# Side-chain changes in an antibody Fv against a nucleotidyltransferase domain

The site on the Polymerase beta nucleotidyltransferase domain-containing protein from the Parcubacteria group posed a mixed chemical problem. Its helices presented alanine, glycine and other nonpolar residues alongside charged and polar side chains, and the neighboring loops added histidines and aspartates. A binder had to cover the nonpolar surface while accommodating the polar groups around it. All structures and binding outcomes described here were computed rather than measured.

Target sequence: MNNAVLTVLPETQQEALKNLGVVLLYVHGSVATGSARKDSDVDIAVLFDHTPADSVEATAGIVAALHGFEKEREMDVSILNEASPLLNQTVASQGKLLYARLPDDALLFEMRAMHEYEYSRQVVRLGQELALQYKYKNTRAYD

Starting Fv: VH: EVKLLESGPGLVAPSESLSITCTISGFSLTYYGVSWIRQPPGKGLEWLGVIWNTGDTDFNSLFKSRLSITRDNSKSQVFLEMDSLQTDDTAMYYCAKDVGAYLIFYWGQGTSVTVSS VL: EIVMTQSPKFMSTSIGDRVNITCKATQNVYKGVTWYQQKPGQSPQALIFLASTRHTGVPARFTGSGSGTDFTLTINNVKSEDLADYFCLQSTHEGATFGSGTKLEIK

In silico complex, binder last:
């Protein structure tokens, strides 16, 4: 059986996601890239309209809303609202979008994910550069 | 803490209407739905319907023609209306938080409704 | 229309026993089954959701299994506080459908 990612969810699943407060839903990871083994989980990434108070219950709601989406694989759900900049960038750049509440939601998320990822890299680079400047300054003091 | 409390009339005459208020705390109706379930004396549970975070409603087809579910988000209240009650509508009526996709984890204590002349 | 058939309707057991309660769906519900416990005079409380995941605070002696159409709630090492009615719920198909219920009594 071809395990290609679905491009359009059934209307019943879309309505369930709407009623869960889902803004965006992606498939990512090896299933999205077509490199999945038969026993690999399906990696699902979800952005809600608010950070859920209970992530276990929110994850359960997504799995329940998507019953039948994947017949044989287990779902691994990540909540993007407070995910790392690396995960958000990975989903934004490599994920396949299955659901958006509004047409522009995906673009806005993807732009924000890119900016936040670049900012985090720049903070790391600045810290590394400041550390080198401090080391260089101390080395010159021993001449 | 999630809490739900049902308040209803107790006794209703046949052919009259039922109104039950569910007052909630510990979650927002703008993010979560509320389901209504009933249990006739000595019998099992019957799901009646739900109002979602969006305000959209779904009903059990057996009751759809007689049910209305509404809410007032500012008062944290959900309302169940049922028309044309008969004696077999006698039951304990519950409201419950739906965390999504009919995952019903948090129930009120229930309110008893007896339909009798 | 989907029907959820529970068995047995009634079971009498002893403390320490292992109890199996089954729920059969007339259609594939995948893992969309929730199990509830309702003690006398109380509202239902969720035990297991998505067929096999315990809800917060539920003792490990309660386990759920199955997918598709056949589901089982297992109670290991039954305790006196397990006196209750037990219900399954399917939530995969339009609306929600409760099973007929199982009454568990402790000798």
């Amino acid at each position: 059986m071809n395990n290609a990612v679905l491009t359009v969810l059934p209307e019943t699943q879309q309505e369930a996601l709407k009623n869960l407060g889902v803004v965006l839903l992606y498939v990512h990871g090896s299933v999205a890239t077509g490199s999945a083994r038969k026993d690999s989980d399906v990696d699902i990434a979800v952005l809600f309209d608010h950070t859920p108070a209970d992530s276990v219950e929110a994850t359960a709601g997504i799995v329940a809303a998507l019953h039948g989406f994947e017949k044989e694989r287990e779902m691994d759900v990540s909540i993007l609202n407070e995910a790392s900049p690396l995960l958000n960038q990975t989903v934004a750049s490599q994920g396949k979008l299955l659901y958006a509440r509004l047409p522009d939601d995906a673009l806005l998320f993807e732009m924000r994910a890119m900016h936040e990822y670049e900012y985090s890299r720049q903070v790391v680079r600045l810290g590394q550069e400041l550390a080198l400047q401090y080391k260089y300054k101390n080395t010159r003091a021993y001449d | 803490e999630v809490k739900l409390l049902e308040s209803g009339p107790g006794l209703v005459a046949p052919s009259e209407s039922l109104s039950i208020t569910c007052t909630i705390s510990g979650f927002s109706l703008t993010y979560y739905g509320v389901s209504w379930i009933r249990q006739p004396p000595g019998k099992g549970l019957e799901w009646l319907g739900v109002i979602w975070n969006t305000g959209d409603t779904d009903f059990n087809s057996l009751f759809k023609s007689r049910l209305s579910i509404t809410r007032d988000n500012s008062k944290s209240q959900v309302f169940l209306e049922m028309d044309s009650l008969q004696t077999d509508d006698t039951a304990m009526y519950y409201c419950a938080k739906d965390v999504g996709a009919y995952l019903i984890f948090y129930w009120g204590q229930g309110t008893s409704v007896t339909v009798s002349s | 229309e989907i029907v959820m058939t529970q068995s047995p309707k009634f079971m009498s057991t002893s403390i320490g026993d292992r109890v199996n309660i089954t729920c059969k769906a007339t259609q594939n519900v995948y893992k969309g089954v929730t199990w509830y416990q309702q003690k006398p005079g109380q509202s239902p409380q969720a035990l297991i959701f998505l067929a096999s995941t315990r809800h917060t605070g539920v003792p490990a002696r309660f386990t759920g299994s199955g997918s598709g159409t056949d589901f089982t709630l297992t109670i290991n090492n039954v305790k006196s506080e397990d006196l209750a009615d037990y219900f399954c719920l399917q939530s995969t198909h339009e609306g929600a459908t409760f099973g007929s219920g199982t009454k568990l009594e402790i000798k």

Binder residues are marked HC (heavy chain) or LC (light chain), and unmarked residues belong to the target. Numbering is sequential along each chain and follows no antibody scheme.

In the starting model, CDR-H3 lay against target E57, A60, A64 and A65. CDR-H2 met K18 and N19, CDR-H1 met D49 and H50, and the light chain covered A60, V63, A64, H67 and G68. Each variant was built from and compared with the reference, meaning the best design up to that point.

## 1. HC Y31T + LC Y30S + LC F49E

With HC Y31T + LC Y30S + LC F49E, predicted binding came out far weaker than for the starting design, which remained the reference. HC Y31 had rested against target D49 and H50, LC Y30 against H67 and G68, and LC F49 against A60. The variant could not be placed reliably. Replacing these aromatic rings with polar groups plausibly removed useful packing.

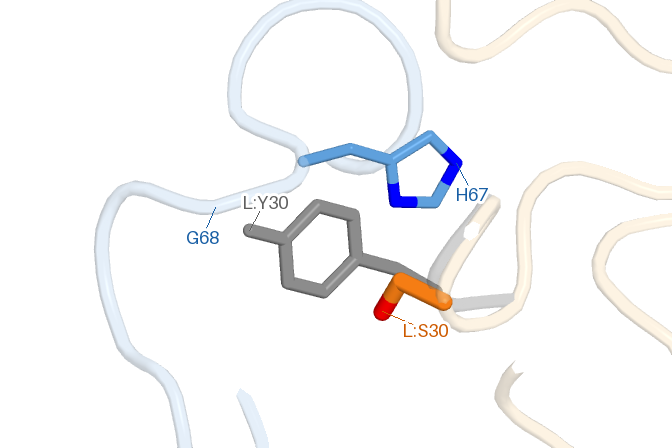
LC Y30S laid onto the reference pose near target H67 and G68, with the old side chain gray, the new one orange and target residues blue. Only one of the repeated predictions is pictured each time, with dashes for its possible hydrogen bonds; some don't hold up in repeat predictions, and the text doesn't count them.

## 2. HC N53L + HC V99K + HC L103T

With HC N53L + HC V99K + HC L103T, modelled binding weakened sharply. HC N53 had contacted target N19, HC V99 had met E57, and HC L103 had covered A60 and A64. Although lysine could in principle pair with E57, no dependable binding geometry emerged, and the loss could not be assigned to one change.

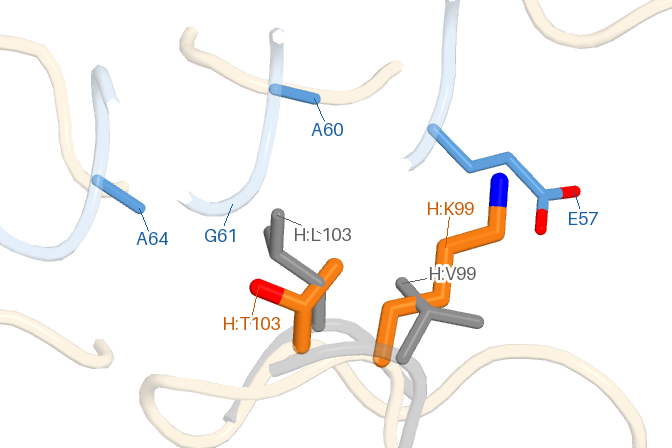
HC V99K + HC L103T laid onto the reference pose beside target E57, A60, G61 and A64.

## 3. HC Y31R + HC V99K + LC K31Y

The set HC Y31R + HC V99K + LC K31Y was predicted to underperform the reference by a wide margin. It put positive charges where HC Y31 had met target D49 and H50 and HC V99 had met E57, while LC K31 had only grazed H67 and E74. The new arrangement was uncertain, so nothing showed that the added charges found acidic partners.

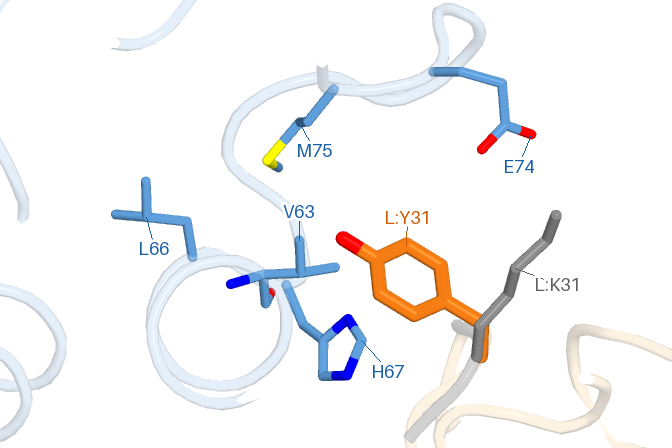
LC K31Y overlaid on the reference pose with target V63, L66, H67, E74 and M75.

## 4. HC Y32H

For HC Y32H, the computed effect on binding was favorable, and the variant became the reference. The tyrosine had lightly touched target H50, P52 and A53, whereas the histidine brushed only H50. Neighboring HC Y31 also lost its contact with D49. The gain belonged to this single change, but the contacts did not explain it.

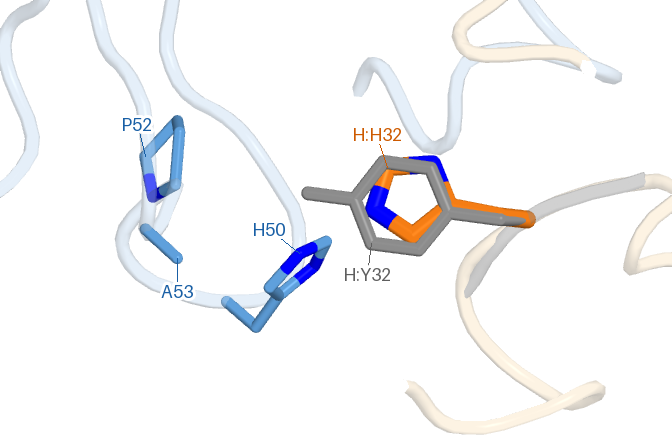
HC Y32H beside target H50, P52 and A53.

## 5. HC G100T + LC F49L + LC L50I

Our calculations indicated that HC G100T + LC F49L + LC L50I strongly disfavored complex formation. HC G100 had sat just within reach of target L20 and G61, LC F49 had met A60, and LC L50 had covered A60, V63 and A64. No reliable placement was found. Threonine may have crowded the helices, or the reshaped LC side chains may have fitted them less well.

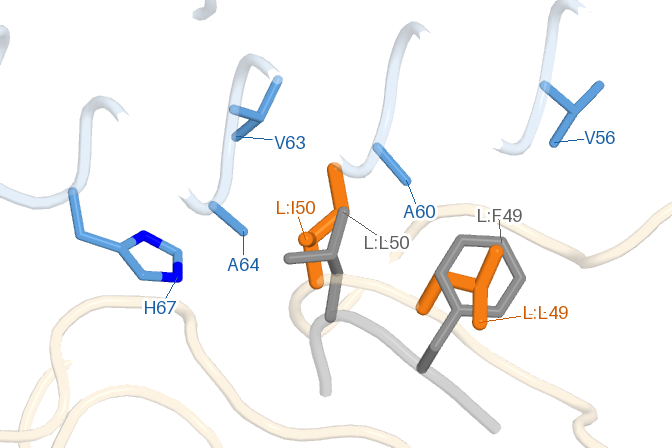
LC L50I + LC F49L with target V56, A60, V63, A64 and H67.

## 6. HC Y31H + LC T92S

With HC Y31H + LC T92S, predicted binding came out stronger than for the reference, and both changes were carried forward. HC H31 kept the tyrosine's contact with target H50, suggesting that a smaller aromatic ring sufficed. LC S92 settled against H67, which the threonine had only skimmed in the reference. Either change could have supplied the gain.

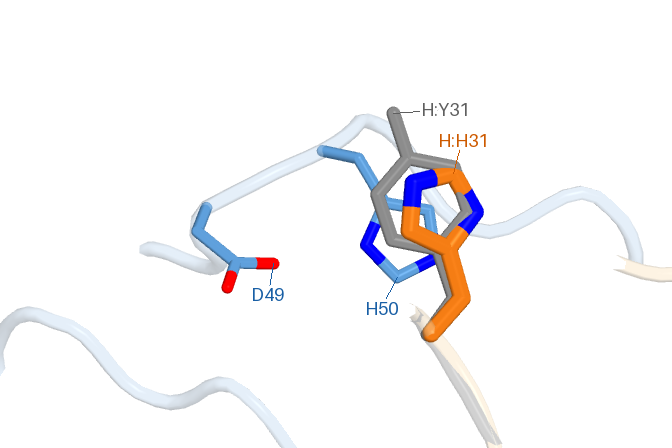
HC Y31H next to target D49 and H50.

## 7. HC D58H + HC V99I + HC A101V

With HC D58H + HC V99I + HC A101V, modelled binding improved, giving a new reference. HC V101 retained the alanine's contacts with target A64 and A65 and also reached A16, L20 and G61. HC I99 lay against L20, whereas the valine had met E57. HC position 58 made no persistent contact before or after.

Elsewhere, HC N53 gained a hydrogen bond to the target K18 backbone, while HC T54 lost one to N19. Packing of HC L103 against A64 and of LC S92 against H67 was also lost. Fuller coverage of the nonpolar patch around L20 probably outweighed these losses, although no change was tested alone.

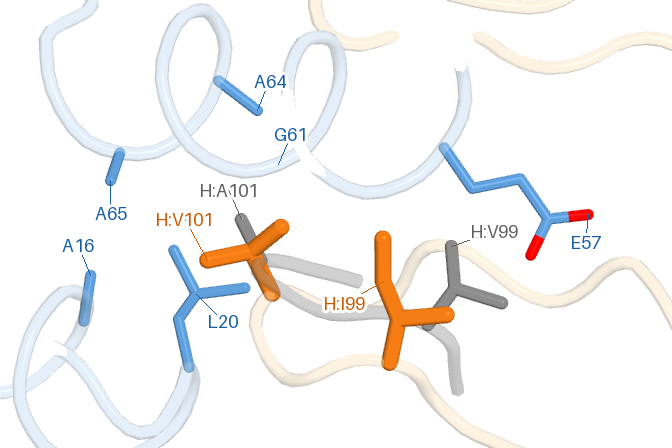
HC A101V + HC V99I among target A16, L20, E57, G61, A64 and A65.

## 8. HC I99M + HC G100Y

The pair HC I99M + HC G100Y fell far below the reference in predicted binding. HC I99 had rested on target L20, and HC G100 had lightly contacted A16, N19 and L20. The variant's position could not be established. A tyrosine ring may not have fitted where glycine sat, though the more flexible methionine could also have contributed.

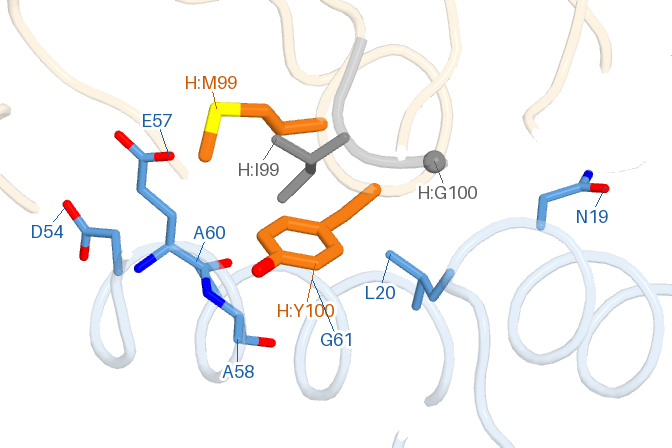
HC G100Y + HC I99M laid onto the reference pose near target N19, L20, E57 and G61.

## 9. HC T54R + HC D56E + LC G32W

For HC T54R + HC D56E + LC G32W, the computed verdict was strongly unfavorable. HC R54 kept the threonine's contact with target K18 and added a salt bridge to E15 and a hydrogen bond to N19. LC W32 covered A64, A65 and H67, where glycine had only grazed H67. However, HC E56 lost the aspartate's salt bridge to K18 and sat near the like charge of E15, and LC Y30 lost contact with G68. These costs may have outweighed the added contacts.

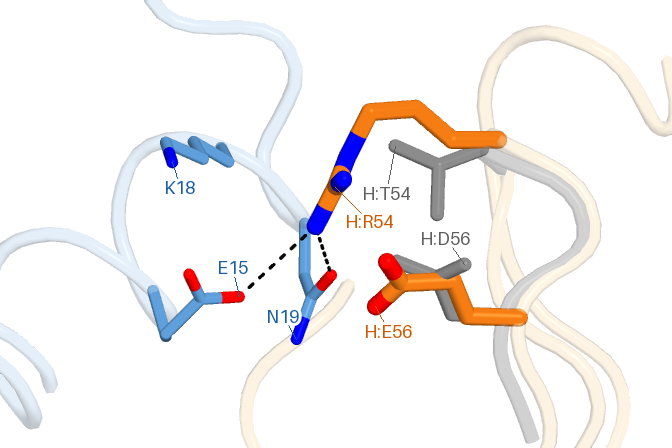
HC T54R + HC D56E with target E15, K18 and N19.

## 10. HC T54S + HC D56S + HC V101G

Our calculations indicated that HC T54S + HC D56S + HC V101G disfavored complex formation. The serines gave up the packing and the salt bridge at target K18, leaving only glancing contacts. HC G101 merely brushed A64, where valine had spanned A16, L20, G61, A64 and A65. Trimming these side chains probably sacrificed both charge pairing and nonpolar burial.

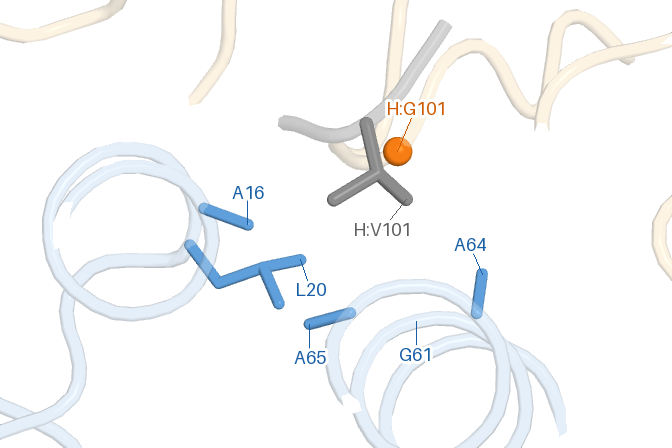
HC V101G among target A16, L20, G61, A64 and A65.

## 11. HC T54N + LC H93I

With HC T54N + LC H93I, predicted binding came out weaker than for the reference. HC N54 made only marginal contact with target K18, against which threonine had packed, and LC I93 did not maintain the histidine's contact with T12. A backbone hydrogen bond gained between LC G32 and target H67 apparently did not compensate.

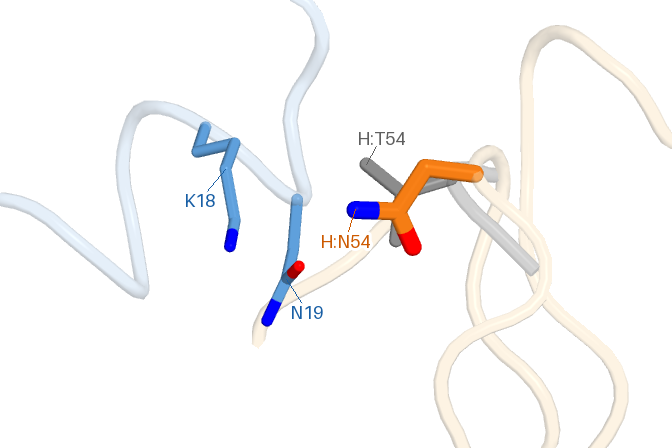
HC T54N beside target K18 and N19.

## 12. HC V101I + HC L103E + LC Y30P

With HC V101I + HC L103E + LC Y30P, modelled binding weakened greatly. HC V101 had occupied the nonpolar patch, HC L103 had met target A60, and LC Y30 had covered H67 and G68. No trustworthy complex was obtained. A carboxylate facing alanine, the loss of an aromatic ring to proline and crowding by isoleucine were all possible causes.

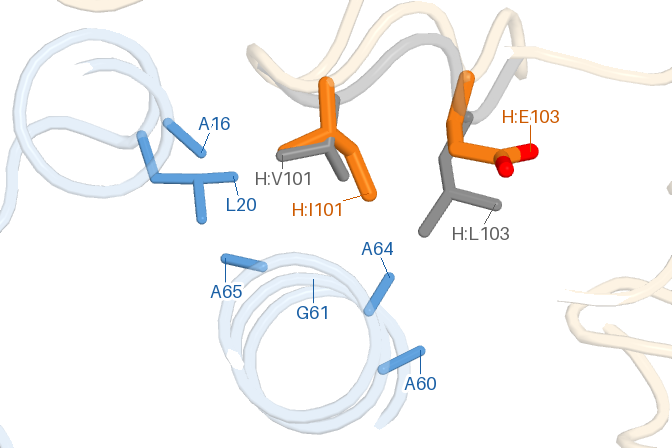
HC V101I + HC L103E with target A16, L20, A60, G61, A64 and A65.

## 13. HC H31T + HC I99K

The pair HC H31T + HC I99K was predicted to underperform the reference severely. HC H31 had lain against target H50 and HC I99 against L20, and the new contacts could not be resolved. Every variant with lysine at HC position 99 or a nonaromatic residue at HC position 31 fared poorly, although neither feature was isolated.

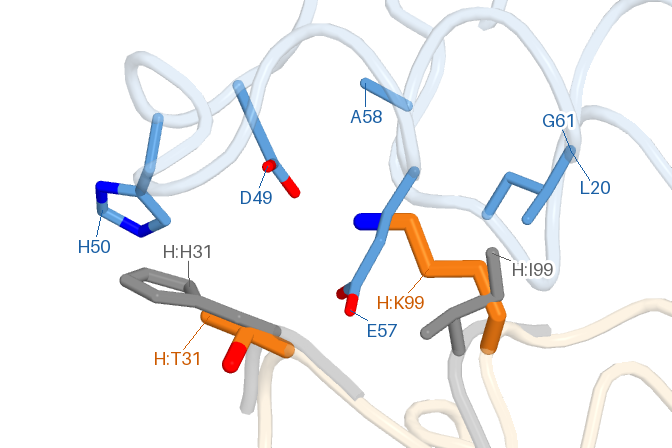
HC I99K + HC H31T near target L20, D49, H50 and E57.

## 14. HC F105Y + HC Y106F + LC F49I

For HC F105Y + HC Y106F + LC F49I, the computed effect was highly unfavorable. HC Y105 still lay against target E57, but HC F106, lacking the hydroxyl, lost the hydrogen bond to E57 and most of its packing there. LC I49 only skimmed A60, which phenylalanine had covered. HC K97 gained a salt bridge to E57, while HC N53 lost its bond to the K18 backbone. The new ion pair appeared insufficient to offset these losses.

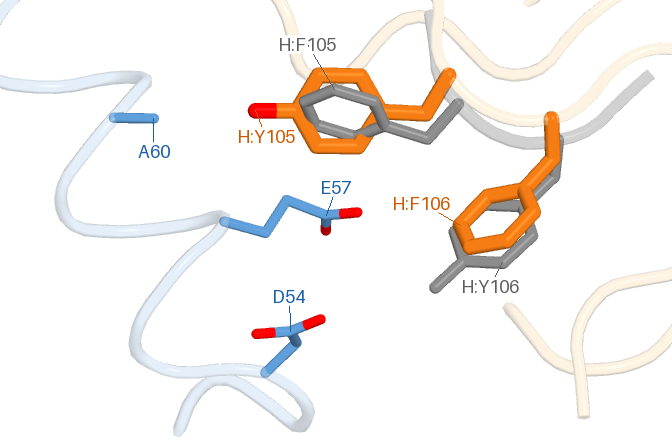
HC F105Y + HC Y106F beside target D54, E57 and A60.

## 15. HC G100E

Our calculations indicated that HC G100E strongly disfavored complex formation. The glycine had made only faint contact with target A16, N19 and L20, yet this change alone left the Fv without a reliable placement. Glutamate may have brought both bulk and charge into a confined, largely nonpolar space.

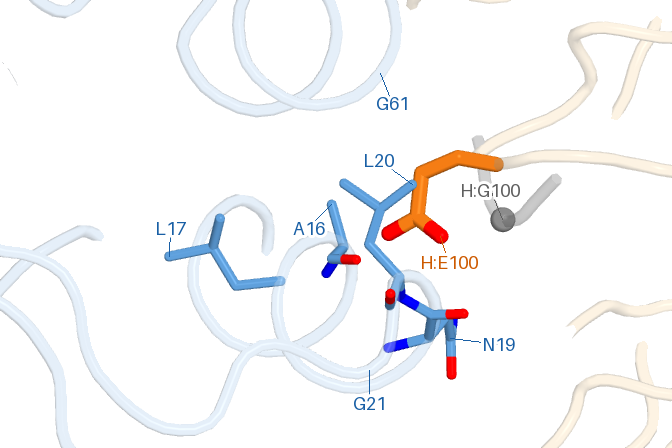
HC G100E overlaid on the reference pose with target A16, L17, N19, L20, G21 and G61.

## 16. HC G100F

With HC G100F, predicted binding came out far weaker than for the reference. The glycine's light contacts with target A16, N19 and L20 again gave way to an uncertain geometry. Charge alone therefore could not explain the sensitivity of this position. Lack of room, or a backbone shape favored by glycine, would fit the threonine, tyrosine, glutamate and phenylalanine variants alike.

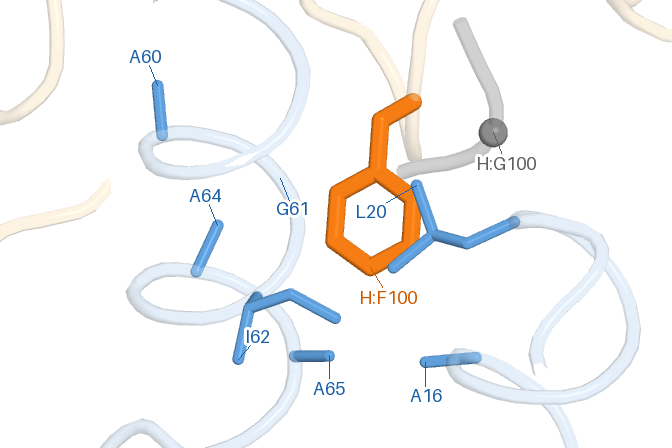
HC G100F laid onto the reference pose among target A16, L20, G61, A64 and A65.

## 17. HC D56N + HC I99G + LC Y30G

With HC D56N + HC I99G + LC Y30G, modelled binding weakened. Neutral HC N56 lost the salt bridge to target K18 and only grazed E15. HC G99 kept just a trace of the contact with L20, and LC G30 brushed H67 without reaching G68. HC Y106 left E57 to hydrogen bond with D54, while E57 gained a salt bridge from HC K97 and packing from HC L103. This rearrangement apparently did not make up for the lost interactions.

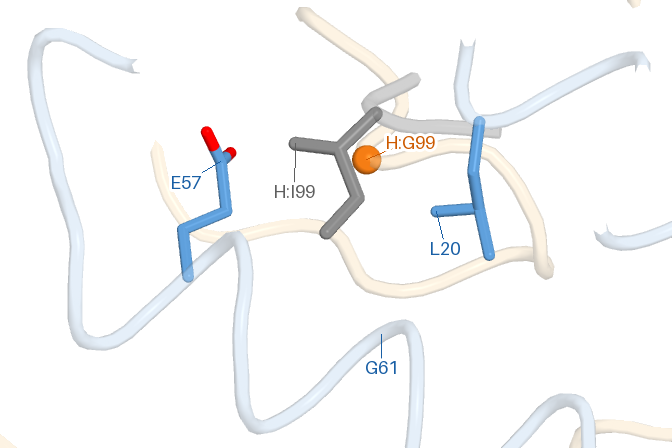
HC I99G near target L20, E57 and G61.

## Final design

Variant 7 was the best design overall, with predicted binding far stronger than at the start and a confidently modelled interface. It carried HC Y31H + HC Y32H + HC D58H + HC V99I + HC A101V + LC T92S.

Final Fv: VH: EVKLLESGPGLVAPSESLSITCTISGFSLTHHGVSWIRQPPGKGLEWLGVIWNTGDTHFNSLFKSRLSITRDNSKSQVFLEMDSLQTDDTAMYYCAKDIGVYLIFYWGQGTSVTVSS VL: EIVMTQSPKFMSTSIGDRVNITCKATQNVYKGVTWYQQKPGQSPQALIFLASTRHTGVPARFTGSGSGTDFTLTINNVKSEDLADYFCLQSSHEGATFGSGTKLEIK

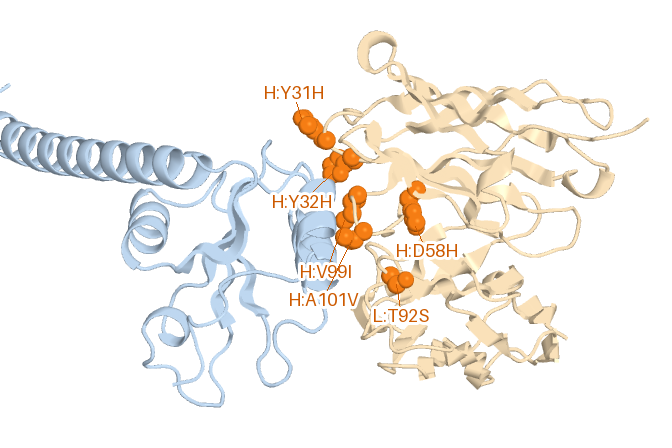
The whole final complex, with the target pale blue, the binder pale orange and side chains that differ from the start shown as orange spheres.

## What the predictions favored

At the center of the site, the predictions favored medium-sized nonpolar side chains: HC I99 on target L20, HC V101 across A16, L20, G61, A64 and A65, and HC L103 on A60. LC F49 and LC L50 completed the cover of A60, V63 and A64. Single changes supported glycine at HC position 100 and histidine over tyrosine at HC position 32. The other preferences were inferred from combined changes and modelled contacts.

Around the edge, the favored design paired HC D56 with target K18, packed HC T54 against the same lysine, and hydrogen bonded HC N53 to the K18 and N19 backbone and HC Y106 to E57. Aromatic rings supplied further packing, with HC H31 on H50, HC W52 on N19, HC F105 on E57, LC Y30 on H67 and G68, and LC H93 on T12.

The predictions argued against adding a side chain at HC position 100, placing charges over the nonpolar patch, stripping away the aromatic contacts, or giving up the HC D56 salt bridge and the HC Y106 hydrogen bond.